Student: The site on the molybdopterin synthase sulfur carrier subunit from seed plants mixes exposed hydrophobic side chains with charges of both signs. How can a binder cover the former while finding partners for the latter?

The target is: MDKEVITKIESDDTSSVEIKVLLFARARELAGVPDLTLKMPSGSTTQKCMDELVLKFPSLEEVRCCVVLALNEEYTTDSAIVQHRDELAIIPPISGG

The starting minibinder, of 80 residues, is: DDELYDEFIEIAEEFEDIVEKRKLDEKEVEEIREKITSYMLKLPSSGLPRSKKRKVLRKFIKLFEAIEEILERLRRRRNQ

Co-folded model of the target and the binder:
């Protein structure tokens, strides 16, 4: 019979978190996707998340200065710490006519 | 407080009705999306309690997702 026990349930990635990013309106159009999963170091701020998003989607630079952020359906600032499985909504300003 | 909360909920429900019951063209859907966004941007400074702001925002997020689906469908029809 099997003498080795496969007991290892790896609890890795305690130093990183994965969040879901929800893109609205102009941000969704600029990025070309409605949402994405973003992997960030543990302790990352929402500002760091926005920095990473602009690296992935340079076109988001157009709105980054003016977005309103919501974390888990609650308005937040650029300094909040994101946790594993958080949902970060990017709500850009109204585009002019 | 409850009056202001009810006002935001009523606005969201009015947009839900418009989106559900009316035949909208692409421009009208884009205008509705812009108006919904403006309410989502005004909500933080509204003076509502935190828990009520969250409830209102959740409703606007769901409405926004529905409007985006309609816009995508209309854009597909235009290309066919």
């Amino acid at each position: 019979m099997d003498k080795e026990v496969i007991t290892k349930i790896e609890s890795d990635d305690t130093s990183s978190v994965e969040i879901k990013v929800l893109l609205f309106a102009r941000a969704r159009e600029l990025a070309g996707v409605p949402d994405l999963t973003l992997k960030m170091p543990s302790g990352s701020t929402t500002q760091k998340c926005m920095d990473e998003l602009v690296l992935k989607f340079p076109s988001l630079e157009e709105v980054r200065c003016c977005v309103v952020l919501a974390l888990n359906e609650e308005y937040t600032t650029d300094s909040a710490i994101v946790q594993h499985r958080d949902e970060l909504a990017i709500i850009p300003p109204i585009s002019g006519g | 407080d409850d009056e202001l909360y009810d006002e935001f909920i009523e606005i969201a429900e009015e947009f839900e009705d418009i989106v559900e019951k009316r035949k909208l063209d692409e421009k009208e859907v884009e205008e509705i999306r812009e108006k919904i966004t403006s309410y989502m941007l005004k909500l933080p400074s509204s003076g509502l309690p935190r828990s009520k702001k969250r409830k209102v925002l959740r409703k606007f997020i769901k409405l926004f997702e529905a409007i985006e689906e309609i816009l995508e469908r209309l854009r597909r029809r235009r290309n066919q």

Tutor: We can compare candidates, each built on the current lead and judged against it. All structures and outcomes are computed, with no experimental support.

Student: What does Glu68Asp do in the binder's third helix?

Tutor: It is predicted to be advantageous and is carried forward. Aspartate stays against target Arg28, but trades that salt bridge for a hydrogen bond to the target's Ala25 backbone. The shorter acid may fit better here.

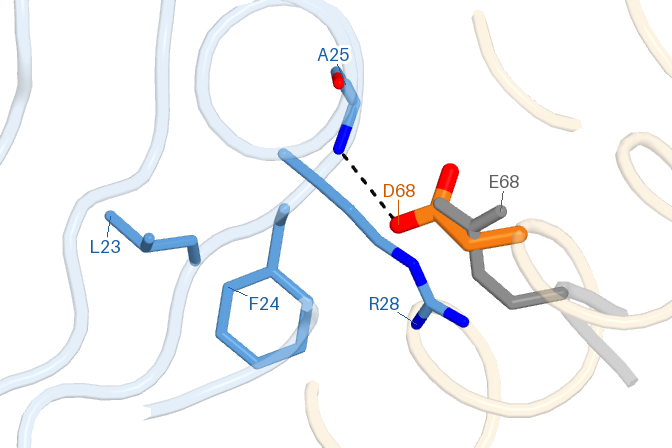
Glu68Asp, with the old side chain gray, the new one orange, and target residues including Ala25 and Arg28 blue. Each close-up shows one of several predicted models, with close polar atoms joined by dashes; only those that persist from model to model count as bonds in the text.

Student: And Glu34Asp with Phe64Leu?

Tutor: Predicted binding is improved, so both stay. In helix two, Glu34 only grazes the target, whereas Asp34 rests against its Ile94 and hydrogen-bonds to its Ser95. Leu64 keeps target Phe24 but gives up Ala25. Either substitution could be responsible.

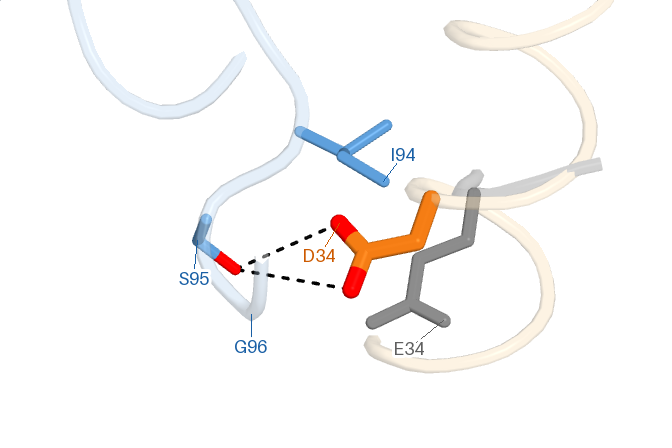
Glu34Asp beside target Ile94, Ser95 and Gly96.

Student: What about Arg33Tyr with Leu64Phe?

Tutor: The pair is predicted to be very damaging. Tyrosine still touches target Ala25 but cannot replace arginine's salt bridge to Glu29, a plausible cause. Phe64 meets target Phe24 as leucine does, and a new bridge from binder Asp68 to target Arg28 doesn't compensate.

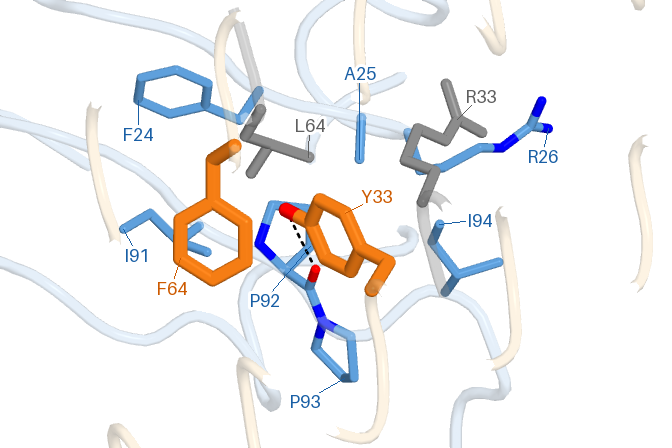
Arg33Tyr and Leu64Phe near target Phe24, Ala25 and Ile94.

Student: How do Arg33Leu and Leu71Asn fare?

Tutor: Predicted binding is sharply reduced. The bridge to target Glu29 disappears again, and binder Thr37 leaves target Ile94. Position 71 hardly reaches the target either way, so suspicion falls on the missing arginine.

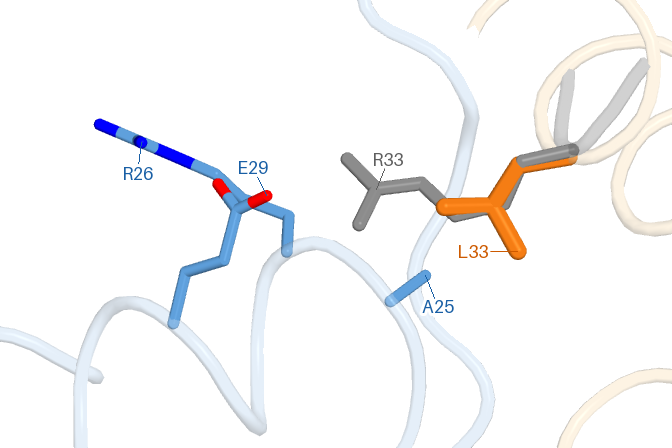
Arg33Leu with target Ala25, Arg26 and Glu29.

Student: What happens with Leu43Phe?

Tutor: It is predicted to be damaging. Both side chains lie against target Tyr75, but binder Thr37 loses target Ile94. Perhaps the bulkier ring shifts helix two.

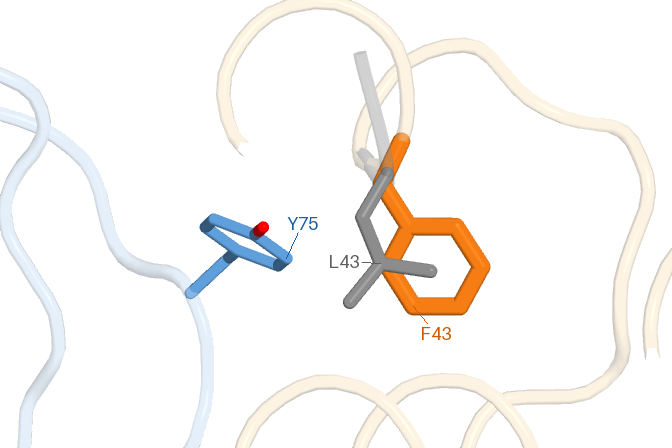
Leu43Phe beside target Tyr75.

Student: And Arg33Ile with Glu69Lys?

Tutor: Predicted binding is greatly reduced. Isoleucine retains target Ala25 without bridging to Glu29, and position 69 loses its faint touch on target Arg28. Like charges also approach: binder Glu65 nears target Glu87, and binder Arg75 nears target Arg28. Repulsion may compound the loss.

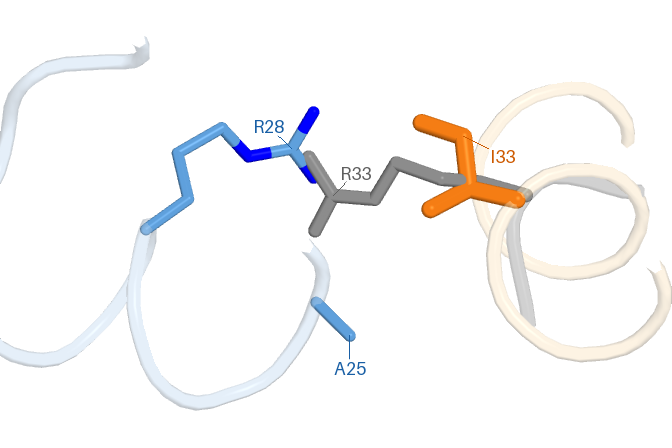
Arg33Ile near target Ala25 and Arg28, with the old binder overlaid on the new pose.

Student: What about Ile61Val and Asp68Lys?

Tutor: They are predicted to be severely damaging. No reliable bound arrangement emerges, so the new contacts are unknown. Lysine could repel target Arg28, and valine offers less surface to target Phe24.

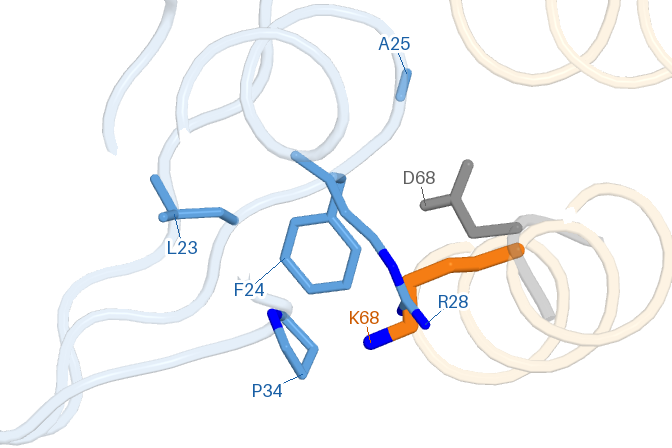
Asp68Lys near target Ala25 and Arg28, with the candidate overlaid on the earlier pose.

Student: Suppose Met40Val, Leu57Ile and Asp68Glu come together?

Tutor: Predicted binding is much reduced. Position 40 exchanges packing against target Ile91 for Tyr75, while binder residues 50 and 57 both lose packing against target Glu74. Branching near the backbone may make valine and isoleucine awkward in these helices. Glu68 keeps the hydrogen bond to target Ala25, so that bond isn't unique to aspartate.

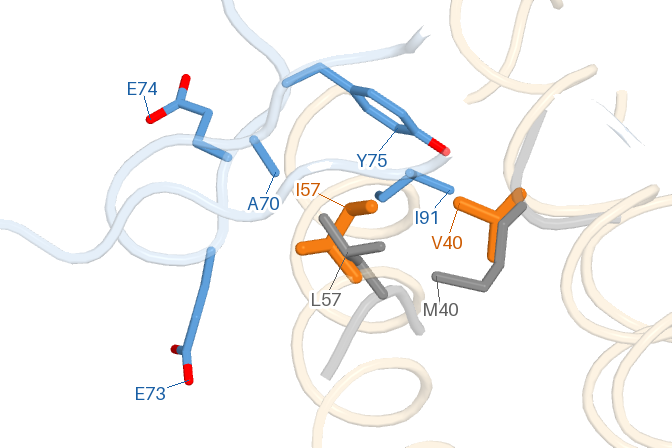
Leu57Ile and Met40Val near target Glu74, Tyr75 and Ile91.

Student: And Leu71Lys alone?

Tutor: That substitution is predicted to be damaging. Lysine forms a salt bridge with target Glu29, which leucine only brushes, so the contacts don't explain the result.

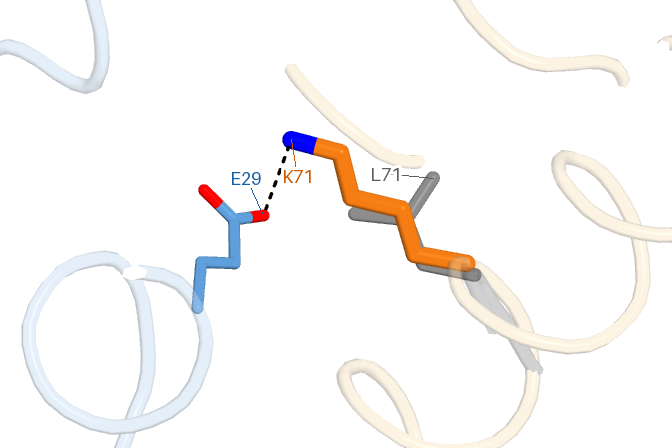
Leu71Lys beside target Glu29.

Student: What do Glu10Arg and Pro44Arg do?

Tutor: Predicted binding is improved, and this candidate becomes the current lead. Arg44 keeps proline's contact with target Tyr75 and adds Val68, although binder Thr37 loses target Ile94. The longer side chain may cover more hydrophobic surface, and removing proline may steady helix two. Position 10, in helix one, makes no lasting target contact but could contribute indirectly.

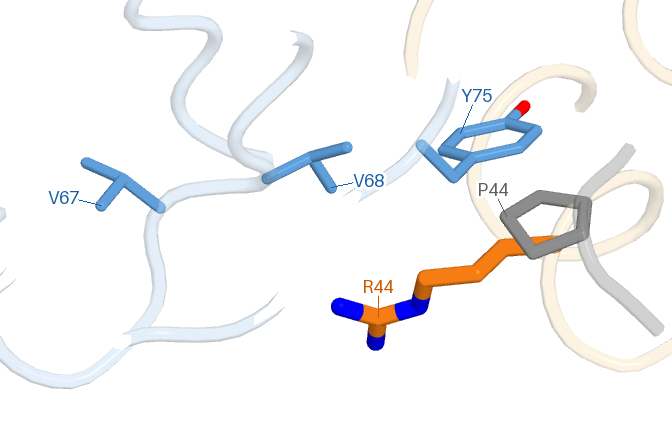
Pro44Arg with target Val67, Val68 and Tyr75.

Student: How about Arg33Ala with Arg58Asn?

Tutor: The combination is predicted to be highly damaging. Ala33 loses touch with the target, and Asn58 offers target Glu73 a hydrogen bond in place of a salt bridge. Hydrogen bonds to the target backbone at Ala25 and Asn72 also vanish, suggesting wider loosening.

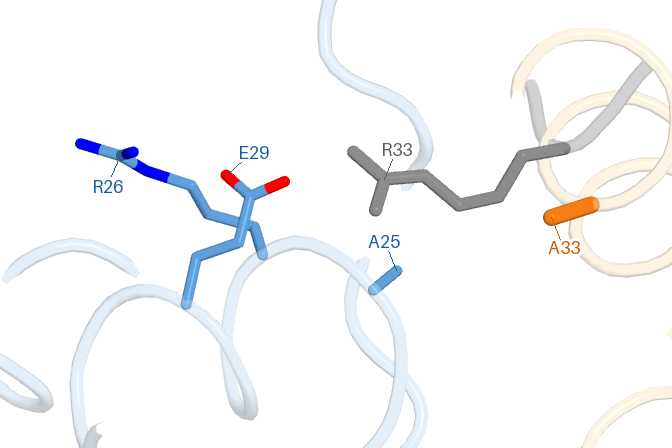
Arg33Ala near target Ala25, Arg26 and Glu29.

Student: And Leu43Tyr with Arg50Tyr?

Tutor: Predicted binding is strongly reduced. Tyr43 scarcely reaches target Tyr75, where leucine sits snugly. Tyr50 hydrogen-bonds to that residue's backbone but forfeits the salt bridge to target Glu74. Either loss could matter.

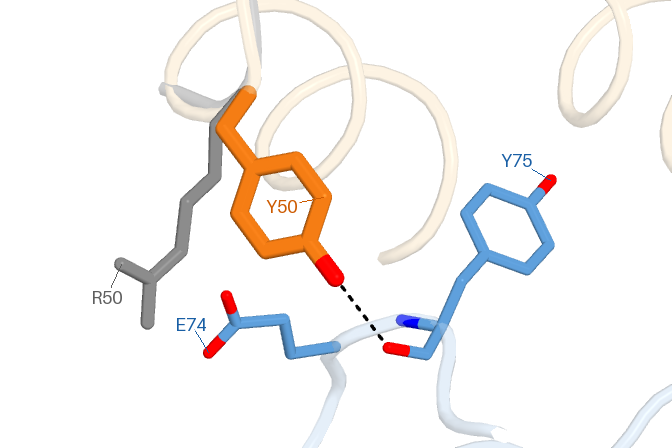
Arg50Tyr beside target Glu74 and Tyr75.

Student: What follows from Met40Tyr and Glu72Asp?

Tutor: They are predicted to be very damaging. Tyr40 keeps methionine's contacts and adds packing against target Val68 and Tyr75, while Asp72 preserves the bridge to target Arg28. These contacts leave the decline unexplained.

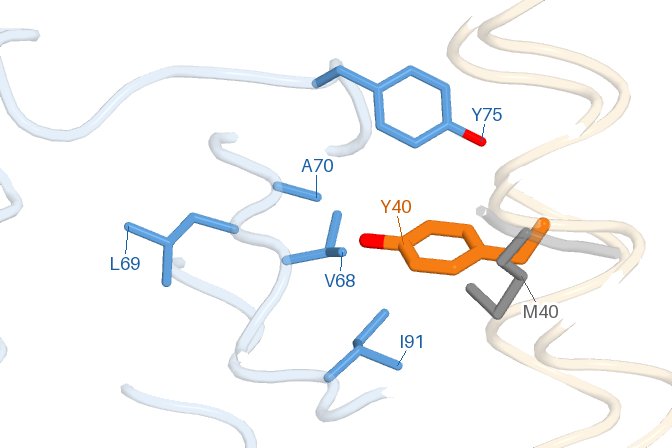
Met40Tyr among target Val68, Tyr75 and Ile91.

Student: What about Thr37Ile, Ile61Leu and Ile70Tyr?

Tutor: Together they are predicted to be advantageous, and all join the current lead. Position 37 moves from target Pro93 to Ile94, a natural partner for isoleucine. Leu61 keeps target Phe24 and Ile91 but leaves Glu73, which gains a salt bridge from binder Arg54. Position 70 remains off the interface. Better matching of hydrophobic and charged groups may explain the gain, though no substitution is isolated.

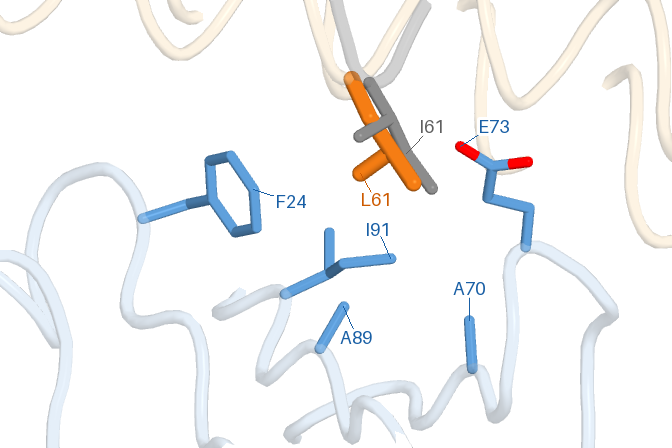
Ile61Leu near target Phe24, Glu73 and Ile91.

Student: And Ser45Ala, Arg58Lys and Lys59Leu?

Tutor: Predicted binding is essentially unchanged, so the current lead stands. Lys58 touches target Glu73 without arginine's salt bridge, perhaps affordable because binder Arg54 also supplies one. Positions 45 and 59 have no consistent target contact before or after.

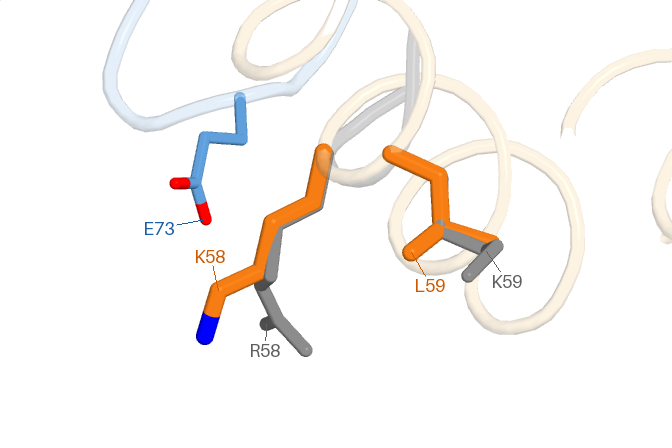
Arg58Lys and Lys59Leu with target Glu73.

Student: How do Ile11Lys, Leu41Met and Glu69Asp fare?

Tutor: They are predicted to be tolerated, but aren't kept. Marginal contacts become firmer, with Met41 against target Val68 and Asp69 bridging to target Arg28, while position 11 stays clear. Why this brings no net gain is unclear.

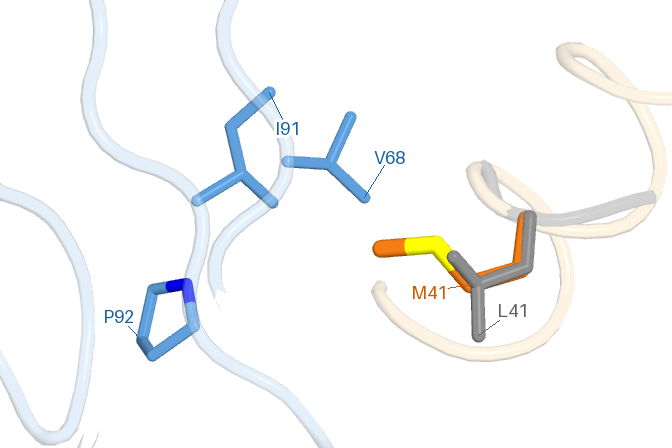
Leu41Met near target Val68, Ile91 and Pro92.

Student: And Arg58Lys with Glu65Lys?

Tutor: Predicted binding is about the same, and neither is adopted. Lys58 again keeps contact with target Glu73 but drops the bridge. Position 65 only skims target Phe24 and Arg28, which may be why reversing its charge matters little.

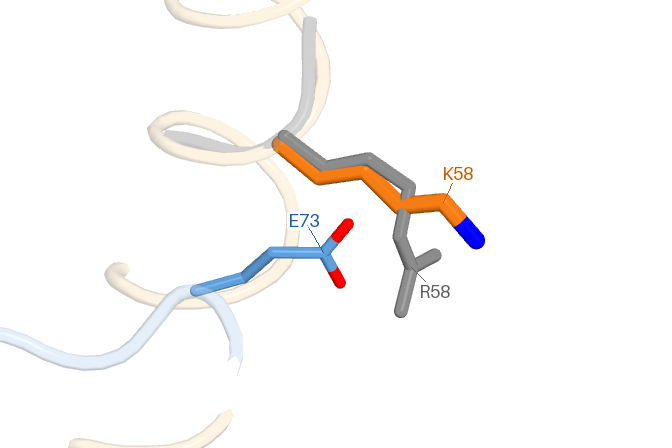
Arg58Lys beside target Glu73.

Student: Which design comes out best?

Tutor: The one carrying Glu10Arg, Glu34Asp, Thr37Ile, Pro44Arg, Ile61Leu, Phe64Leu, Glu68Asp and Ile70Tyr. Its predicted binding is greatly improved over the start, and its interface is modelled with confidence.

Its sequence is: DDELYDEFIRIAEEFEDIVEKRKLDEKEVEEIRDKIISYMLKLRSSGLPRSKKRKVLRKFLKLLEAIDEYLERLRRRRNQ

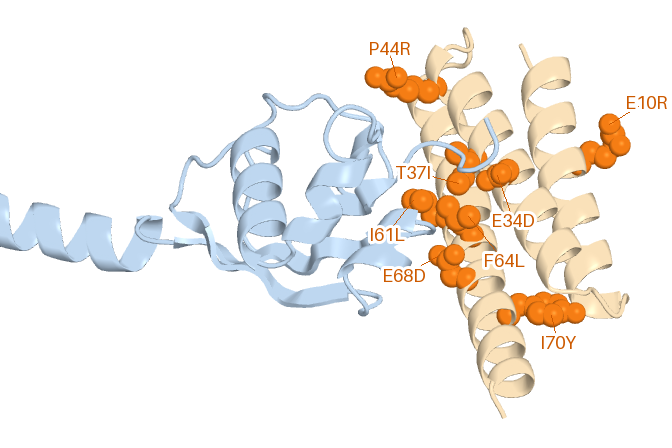
The whole final complex, with the target pale blue, the binder pale orange, and side chains that differ from the start as orange spheres.

Student: So what does this target want from a binder?

Tutor: The predictions favor nonaromatic hydrophobic side chains over its nonpolar surface: binder Ile37 on target Ile94, Met40 and Leu61 on target Ile91, Leu61 and Leu64 on target Phe24, and Leu43 and Leu57 on target Tyr75. The long binder Arg44 spans target Val68 and Tyr75.

Around these, they favor complementary charges: binder Arg33 for target Glu29, Arg50 for target Glu74, Arg54 and a basic residue at 58 for target Glu73, and acids at 68 and 72 near target Arg28. Binder Asp34 and Asp68 supply hydrogen bonds to target Ser95 and Ala25, respectively.

They argue against replacing binder Arg33, or placing aromatics at 40, 43 or 50 or lysine at 68 or 71, although only Leu43Phe and Leu71Lys are seen alone. Extra contacts by themselves don't guarantee better predicted binding.